# Fitting a nanobody to a disulfide isomerase

The surface this nanobody covers is a largely helical patch, rich in aromatic side chains, on a disulfide isomerase/thiol-disulfide oxidase from Gammaproteobacteria.

Target sequence: MWQKMEKASWILDGKKDAPVVLYVFADPFCPYCKQFWQQARPWVESGKVQLRTLLVGVIKPESPATAAAILAAKDPAKTWHDYEASAGKMKLEVPAFIPRRR

Starting nanobody: QVQLVESGGGLVQAGGSLRLSCAVSGRTSSITSVGWFRQAPGKEREFVATIFWSFGIPLYADSVKGRFTISRDTAKNMVFLQMNSLKIEDTALYYCAVELRGSKSSDDIEKLYAYWGQGTQVTVSS

Predicted starting complex, target first:
Amino acid sequence: MWQKMEKASWILDGKKDAPVVLYVFADPFCPYCKQFWQQARPWVESGKVQLRTLLVGVIKPESPATAAAILAAKDPAKTWHDYEASAGKMKLEVPAFIPRRR
Amino acid sequence: QVQLVESGGGLVQAGGSLRLSCAVSGRTSSITSVGWFRQAPGKEREFVATIFWSFGIPLYADSVKGRFTISRDTAKNMVFLQMNSLKIEDTALYYCAVELRGSKSSDDIEKLYAYWGQGTQVTVSS
Repeated sequence: MWQKMEKASWILDGKKDAPVVLYVFADPFCPYCKQFWQQARPWVESGKVQLRTLLVGVIKPESPATAAAILAAKDPAKTWHDYEASAGKMKLEVPAFIPRRR
Repeated sequence: QVQLVESGGGLVQAGGSLRLSCAVSGRTSSITSVGWFRQAPGKEREFVATIFWSFGIPLYADSVKGRFTISRDTAKNMVFLQMNSLKIEDTALYYCAVELRGSKSSDDIEKLYAYWGQGTQVTVSS
């Protein structure tokens, strides 16, 4: 799992040179994910921990589109940070047309 | 407002195992993490391990990775440190400490921890 997660697309939260690397799965509507994000702030802000977030879309029908909007943002890491800092209340710019993949 | 009581320390031969327990009581609704620190004679206190309360995600100091395991029981507000393959250099007074919501970041990890236990002695002999 860890080796595959290193190759997967993830969002950096923290400094890339932070010595402790944590891989986390997060859904934009997951309340426990938001609690952990808050718990991690002092550790991330001190430069000791970096979070590598794999966004998933499984909790609500809106989750895939919300995750896609974050990943499509100009700065996904900042967008994810601001979204979680707002407790998920920040409005995201969702494209008027979302491509379908089959 | 938060009390921590460590137990499980003692004397053990090198290569042996001990399990430390930490009971957390008082106002526990805002726990961020519960961790273990240790202080050997003549040395500064150092971080050993912590566990984030949300998903039970552990962090370890490099010196104990692969040998120590931290775990928690949220129903009982208890944290455990399983110490395997003990070495003489693991000899120290082991402290349990709690980080509460709202801690400020610091270069010194100890400053994240608001409440501390009195410690339990672990002595590893040859």

The target's Y32, C33, F36 and nearby L22 meet the nanobody's CDR2 loop. Target Q39 meets CDR1 and CDR2, while P42, E45, S46 and K48 face CDR3. Between them, target W43 touches CDR2, CDR3 and the framework. Numbering is sequential along each chain, with no antibody scheme.

All structures and effects on binding here are computed by a model, and none is measured. Each variant changes the nanobody and is compared with the parent, the best design so far.

## S103W + I109L

In CDR3, S103 grazes target P42, and I109 lies against W43 and K48. What do a tryptophan and a leucine do here?

Prediction: The calculation disfavors the pair. L109 keeps the same partners, but W103 finds no lasting contact, and nanobody S105 loses target P42 and E45. The loop may shift, though neither change can be blamed alone.

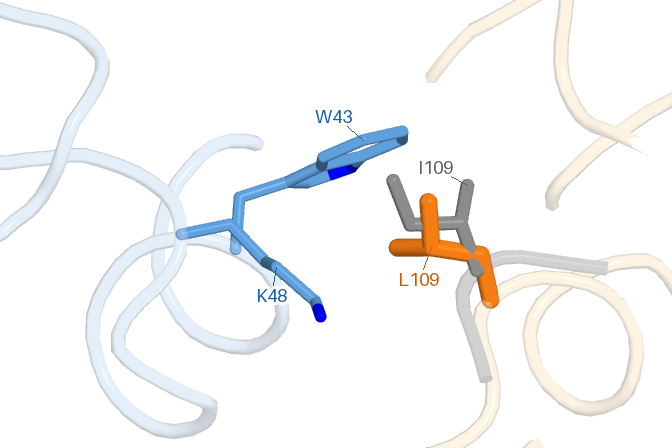
I109L beside target W43 and K48, with the old side chain gray, the new one orange and target residues blue. Dashes in these pictures mark polar contacts in a single prediction; a bond that most other predictions lack is treated as absent in the text.

## F52L + S54K

In CDR2, F52 rests on target F36, Q39 and W43, while S54 touches F36 and hydrogen-bonds to Q39 through its backbone. How do leucine and lysine compare?

Prediction: This variant is disfavored. L52 only skims F36 and W43, and K54 trades the serine's partners for target Y32 and a hydrogen bond to Q35. Nanobody F55 gains Q39, but that apparently cannot replace the lost packing and bonding.

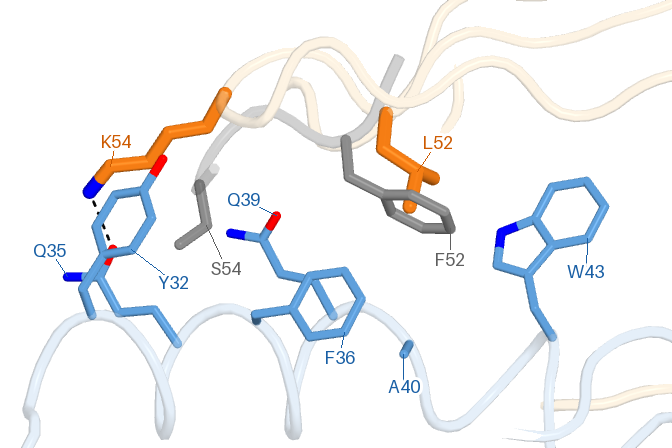
F52L and S54K near target Y32, Q35, F36, Q39 and W43.

## F52Y

Can the F52 ring, set among target F36, Q39 and W43, carry a hydroxyl?

Prediction: Tyrosine is strongly disfavored, and the model cannot place the nanobody with confidence. A snug, mostly nonpolar site may offer the hydroxyl neither room nor a partner.

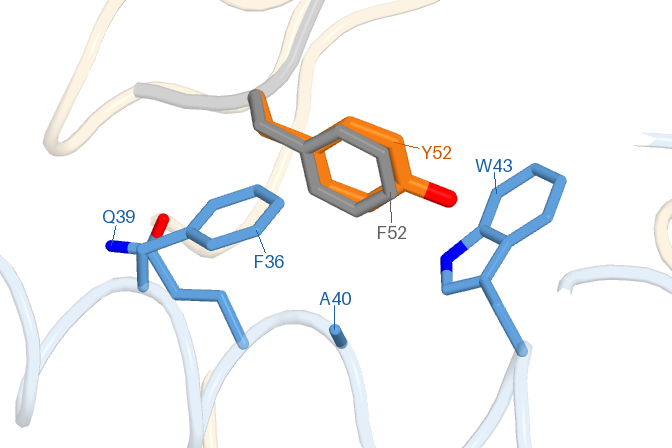
F52Y overlaid on the parent's pose, with target F36, Q39, A40 and W43.

## S105M

S105 in CDR3 sits against target P42, E45 and S46. What happens with a longer side chain?

Prediction: Methionine is disfavored by the calculation. It retains P42 and E45 but loses S46, suggesting that this spot suits something compact.

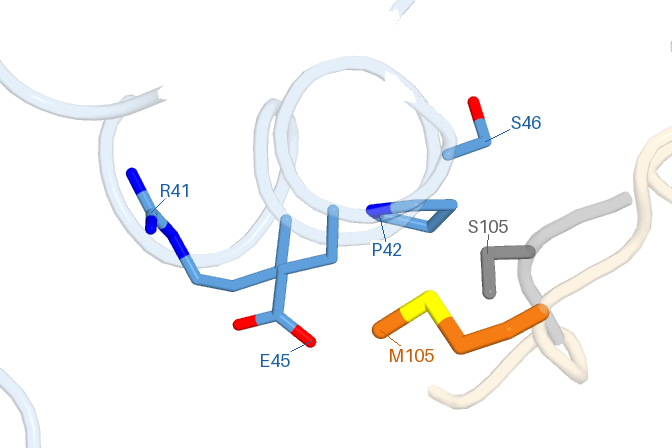
S105M beside target P42, E45 and S46.

## S105A + L112Y

S105 meets target P42, E45 and S46, and L112, also in CDR3, meets P42 and W43. How do alanine and tyrosine fare?

Prediction: The calculation favors the pair, which becomes the parent. A105 keeps the serine's contacts. Y112 keeps the leucine's and adds hydrogen bonds to target S46 and the P42 backbone, while the nanobody's S106 backbone now bonds to K48. CDR3 seems better seated, but the credit cannot be divided.

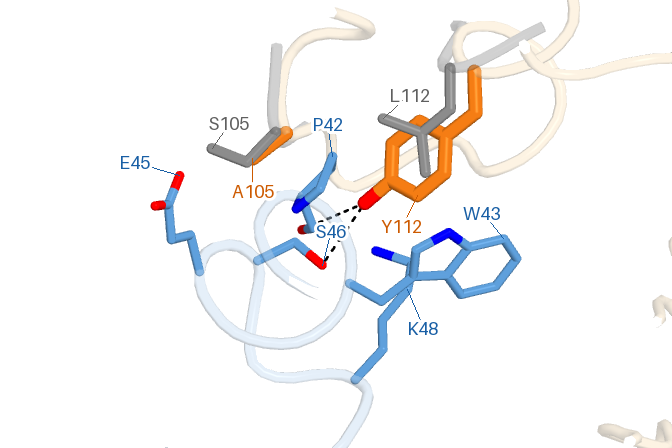
S105A and L112Y with target P42, W43, E45, S46 and K48.

## S103T

S103 makes only glancing contact with target P42. Does an added methyl group matter?

Prediction: The calculation sees little difference, so the parent stays. T103 does settle against P42, but this contact seems to contribute little.

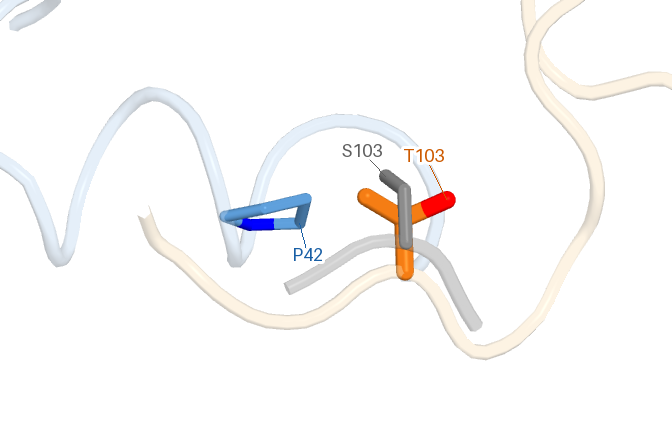
S103T next to target P42.

## T32S

The nanobody's T32, in CDR1, leans on target Q39. What does removing its methyl group do?

Prediction: Serine is favored and carried forward. It still touches Q39, and nanobody S54 gains hydrogen bonds to Q39 and the target's F36 backbone. The smaller residue may let CDR2 settle more closely against the helix.

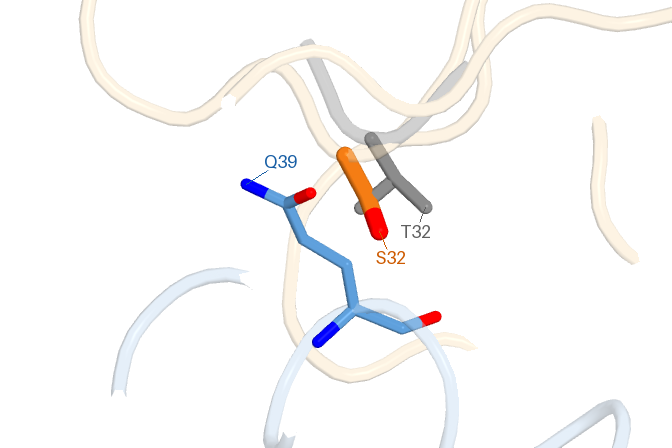
T32S next to target Q39.

## S32H

Nanobody S32 now lies against target Q39. How does a histidine fare there?

Prediction: The calculation strongly disfavors it and yields no reliable arrangement of the complex. Since serine also outperforms threonine, space here is probably tight.

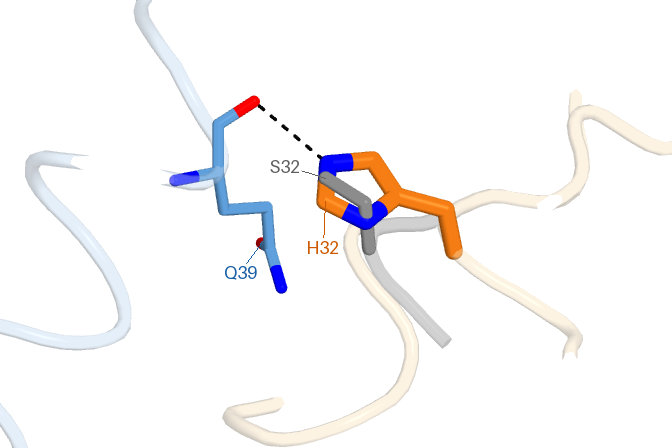
S32H next to target Q39.

## F55V + A105P

F55 in CDR2 covers target Y32, C33 and F36, while A105 touches P42, E45 and S46. What follows from valine and proline?

Prediction: The result is about level, and the parent is kept. V55 holds Y32 and F36 but misses C33, and P105 keeps the alanine's partners. Both nonpolar replacements seem tolerated, although opposing effects could cancel.

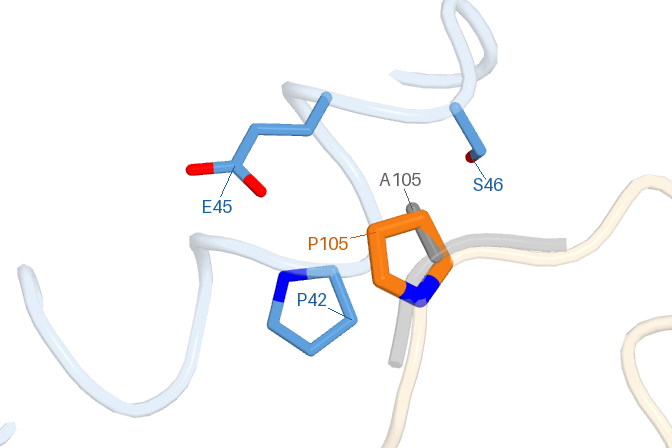
A105P beside target P42, E45 and S46.

## D107K

D107 in CDR3 makes a backbone hydrogen bond to target K48. What does reversing its charge do?

Prediction: Lysine is disfavored. K107 hardly reaches K48, and nanobody S54 loses its hydrogen bonds to F36 and Q39, even as F55 gains target Q35 and R101 gains Q39. Repulsion between the lysines could be tilting the whole nanobody.

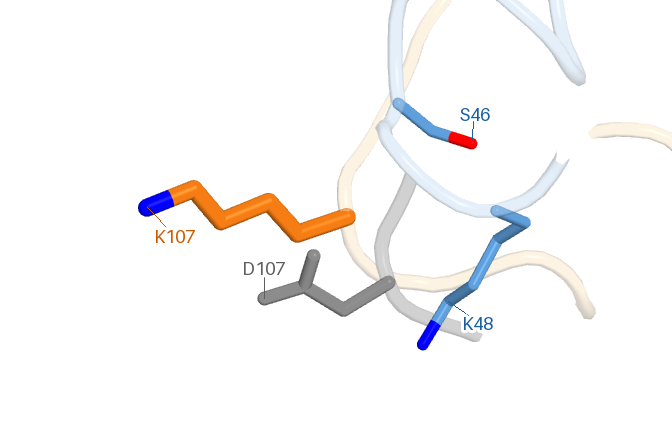
D107K near target S46 and K48.

## T50Y + Y113W

T50 in CDR2 and Y113 in CDR3 both touch target W43. What if both grow?

Prediction: This pair is heavily disfavored, with no dependable binding pose. Crowding around W43 is plausible, and either change could be responsible.

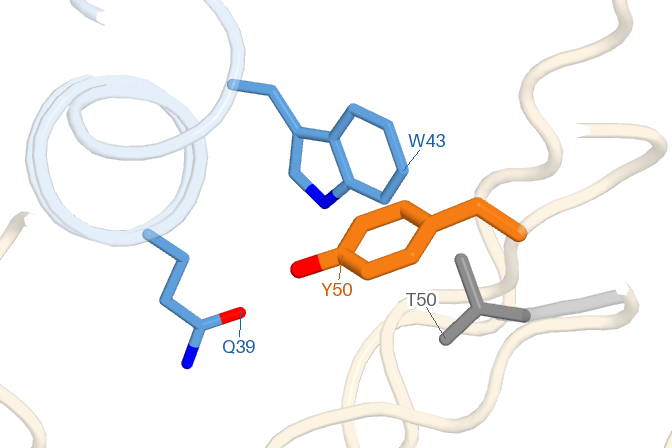
T50Y near target Q39 and W43.

## Y112E

Y112 lies on target P42 and W43 and hydrogen-bonds to S46 and the P42 backbone. Can glutamate stand in?

Prediction: The calculation disfavors it by a wide margin, leaving the pose uncertain. Glutamate probably puts a charge where leucine and tyrosine both supply nonpolar surface.

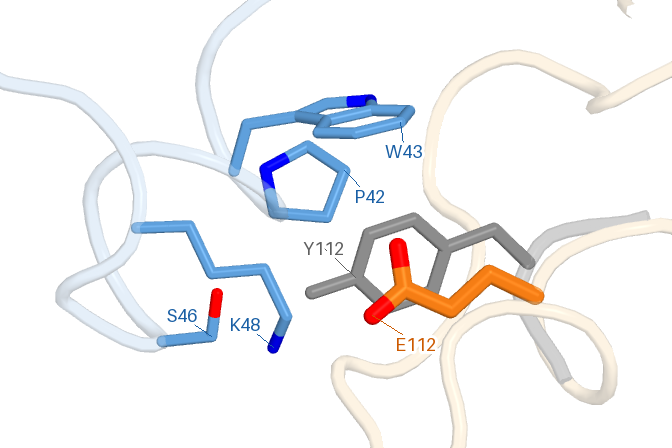
Y112E overlaid on the parent's pose, with target P42, W43, S46 and K48.

## E99G

E99 in CDR3 hydrogen-bonds to target W43. What happens without its side chain?

Prediction: Glycine is disfavored and makes no consistent target contact. Nanobody Y113 bonds to W43 instead, and F52 and I109 gain A40 and P42. However, A105 loses E45 and S46, and S106 loses K48. The glutamate may help position CDR3.

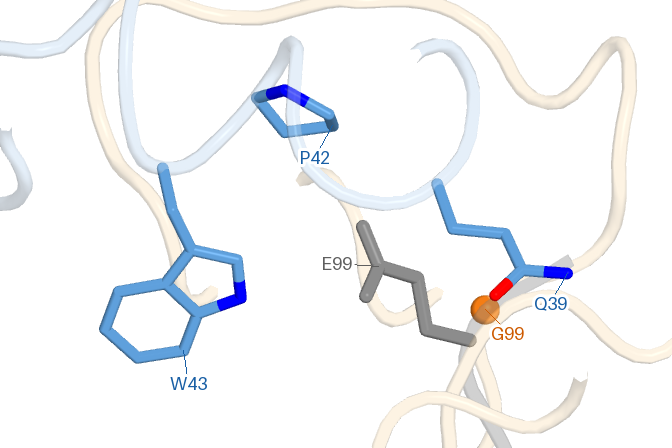
E99G near target Q39, P42 and W43.

## F55S + E99D

F55 covers target Y32, C33 and F36, and E99 bonds to W43. How do shorter, polar replacements compare?

Prediction: Together they are disfavored. S55 retains only F36, and D99 brushes P42 without bonding to W43, presumably for lack of reach. Nanobody F52 gains target A40, but either loss could outweigh that.

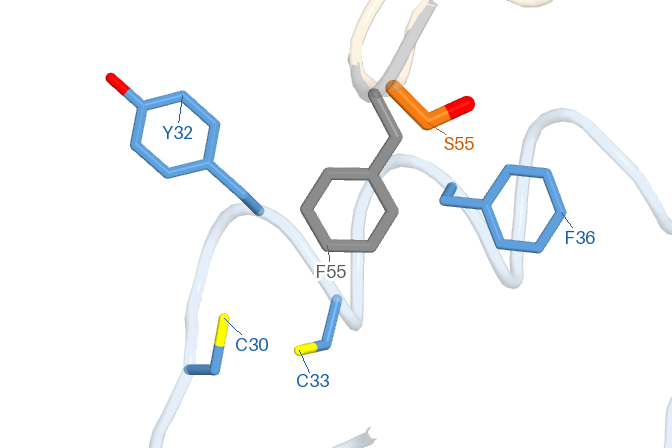
F55S beside target C30, Y32, C33 and F36.

## E99V

Can a nonpolar valine replace E99 and its hydrogen bond to target W43?

Prediction: The calculation disfavors valine, which has no persistent target contact. F52 and I109 again gain A40 and P42, but A105 loses P42, E45 and S46. Every replacement at 99 forfeits that residue's bond to W43, suggesting that both length and an acceptor matter.

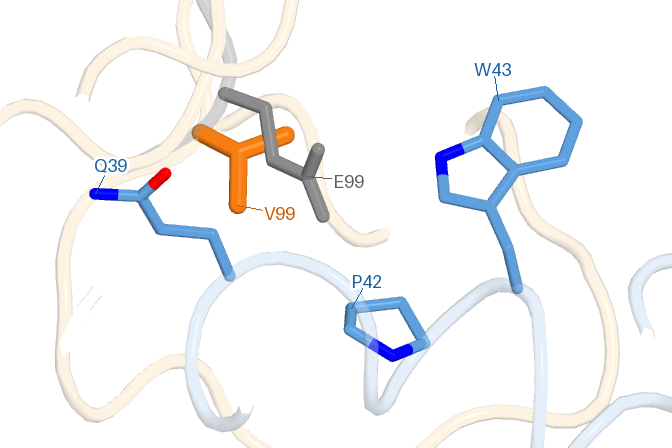
E99V near target Q39, P42 and W43.

## S33K

Nanobody S33, in CDR1, just brushes target W43. What does a lysine do here?

Prediction: It is sharply disfavored, and no trustworthy pose emerges. The serine's faint contact does not explain this, though a long, charged side chain may simply not fit.

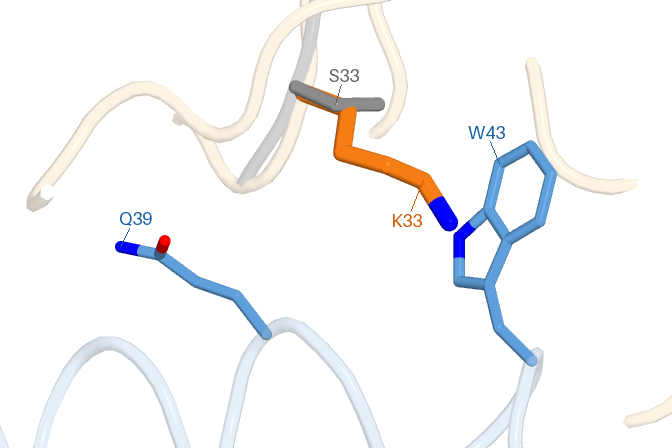
S33K overlaid on the parent's pose, with target Q39 and W43.

## F55M

F55 presents a rigid ring to target Y32, C33 and F36. How does flexible methionine compare?

Prediction: Methionine is favored by the calculation and joins the parent. It keeps the same partners, while nanobody I57 gains target V24 and L59 moves from L22 to V20. A pliable hydrophobic chain may let CDR2 fit better against the target's strands.

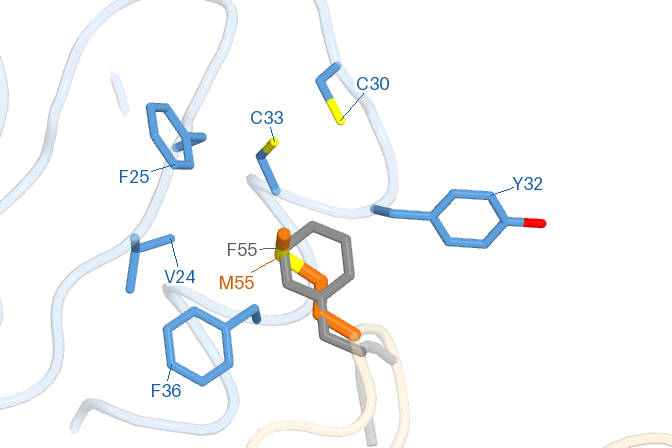
F55M with target V24, F25, C30, Y32, C33 and F36.

## R101T + Y112F

R101 in CDR3 has no regular target partner, while Y112 touches P42 and W43 and bonds to S46 and the P42 backbone. What do threonine and phenylalanine change?

Prediction: The calculation is about neutral, so the parent stands. T101 also stays clear of the target. F112 keeps the packing without the hydrogen bonds, and nanobody S106 loses its bond to K48.

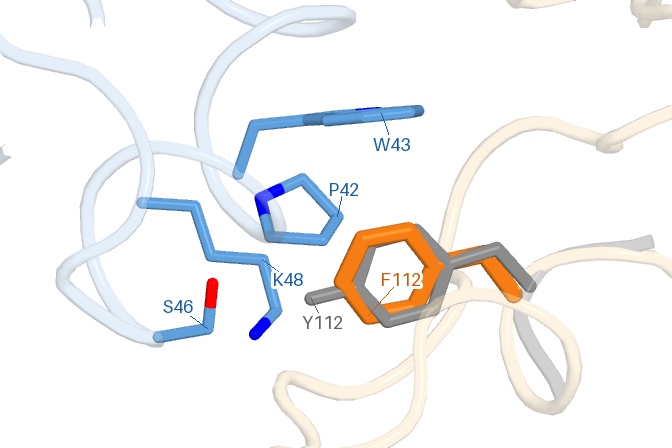
Y112F, from the paired variant, with target P42, W43, S46 and K48.

## Y112F

Y112 uses its ring against target P42 and W43 and its hydroxyl for hydrogen bonds. What does removing only the hydroxyl do?

Prediction: The outcome is essentially unchanged, and tyrosine stays. F112 still touches P42 and W43, although the hydroxyl's bonds disappear, A105 loses P42 and S106 loses K48. The ring appears to matter more than those bonds.

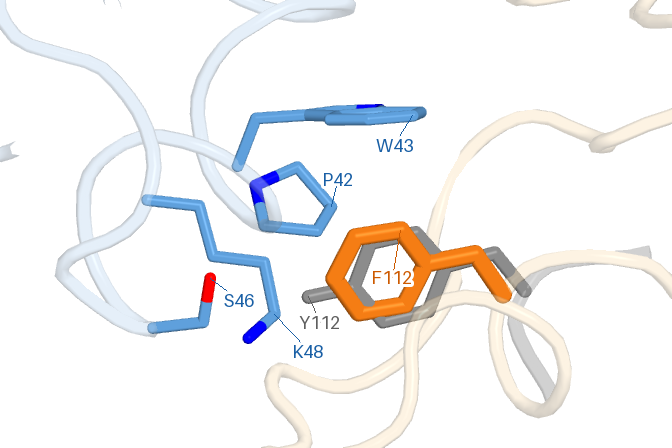
Y112F alone, with target P42, W43, S46 and K48.

## The resulting design

The best design carries T32S + F55M + S105A + L112Y. The calculation strongly favors it over the start and models its interface with confidence.

Final nanobody: QVQLVESGGGLVQAGGSLRLSCAVSGRTSSISSVGWFRQAPGKEREFVATIFWSMGIPLYADSVKGRFTISRDTAKNMVFLQMNSLKIEDTALYYCAVELRGSKASDDIEKYYAYWGQGTQVTVSS

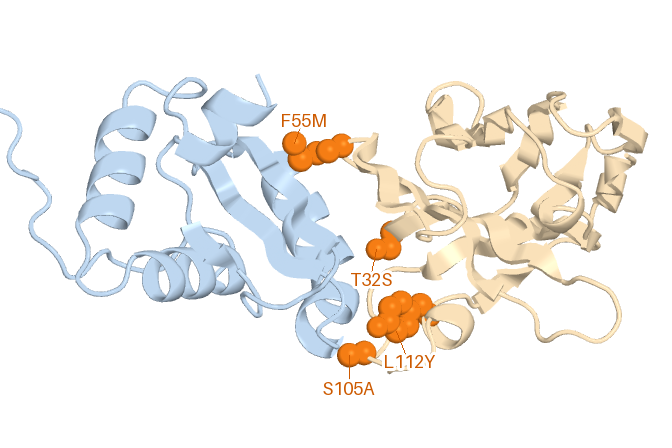
The whole complex, with the target pale blue, the nanobody pale orange and the changed side chains as orange spheres.

## What this target wants

The predictions favor a close fit around target W43, supplied by nanobody F47, T50, F52, L59, I109, Y112 and Y113, with a hydrogen bond from E99. Phenylalanine is preferred at 52 and glutamate at 99. At 112, either tyrosine or phenylalanine serves.

Over target Y32, C33 and F36, they favor a hydrophobic residue at 55, with methionine best among those tried, and I57 and L59 extend the contact onto the strands. Near target Q39, serine at nanobody 32 does best, alongside the hydrogen-bonding S54. Position 105 appears to suit a compact residue, and D107 is preferred to lysine beside target K48.

The calculations argue most strongly against histidine at nanobody 32, lysine at 33, tyrosine at 52, glutamate at 112, and enlarging 50 and 113 together. They favor keeping the core's shape and adjusting the fit around it.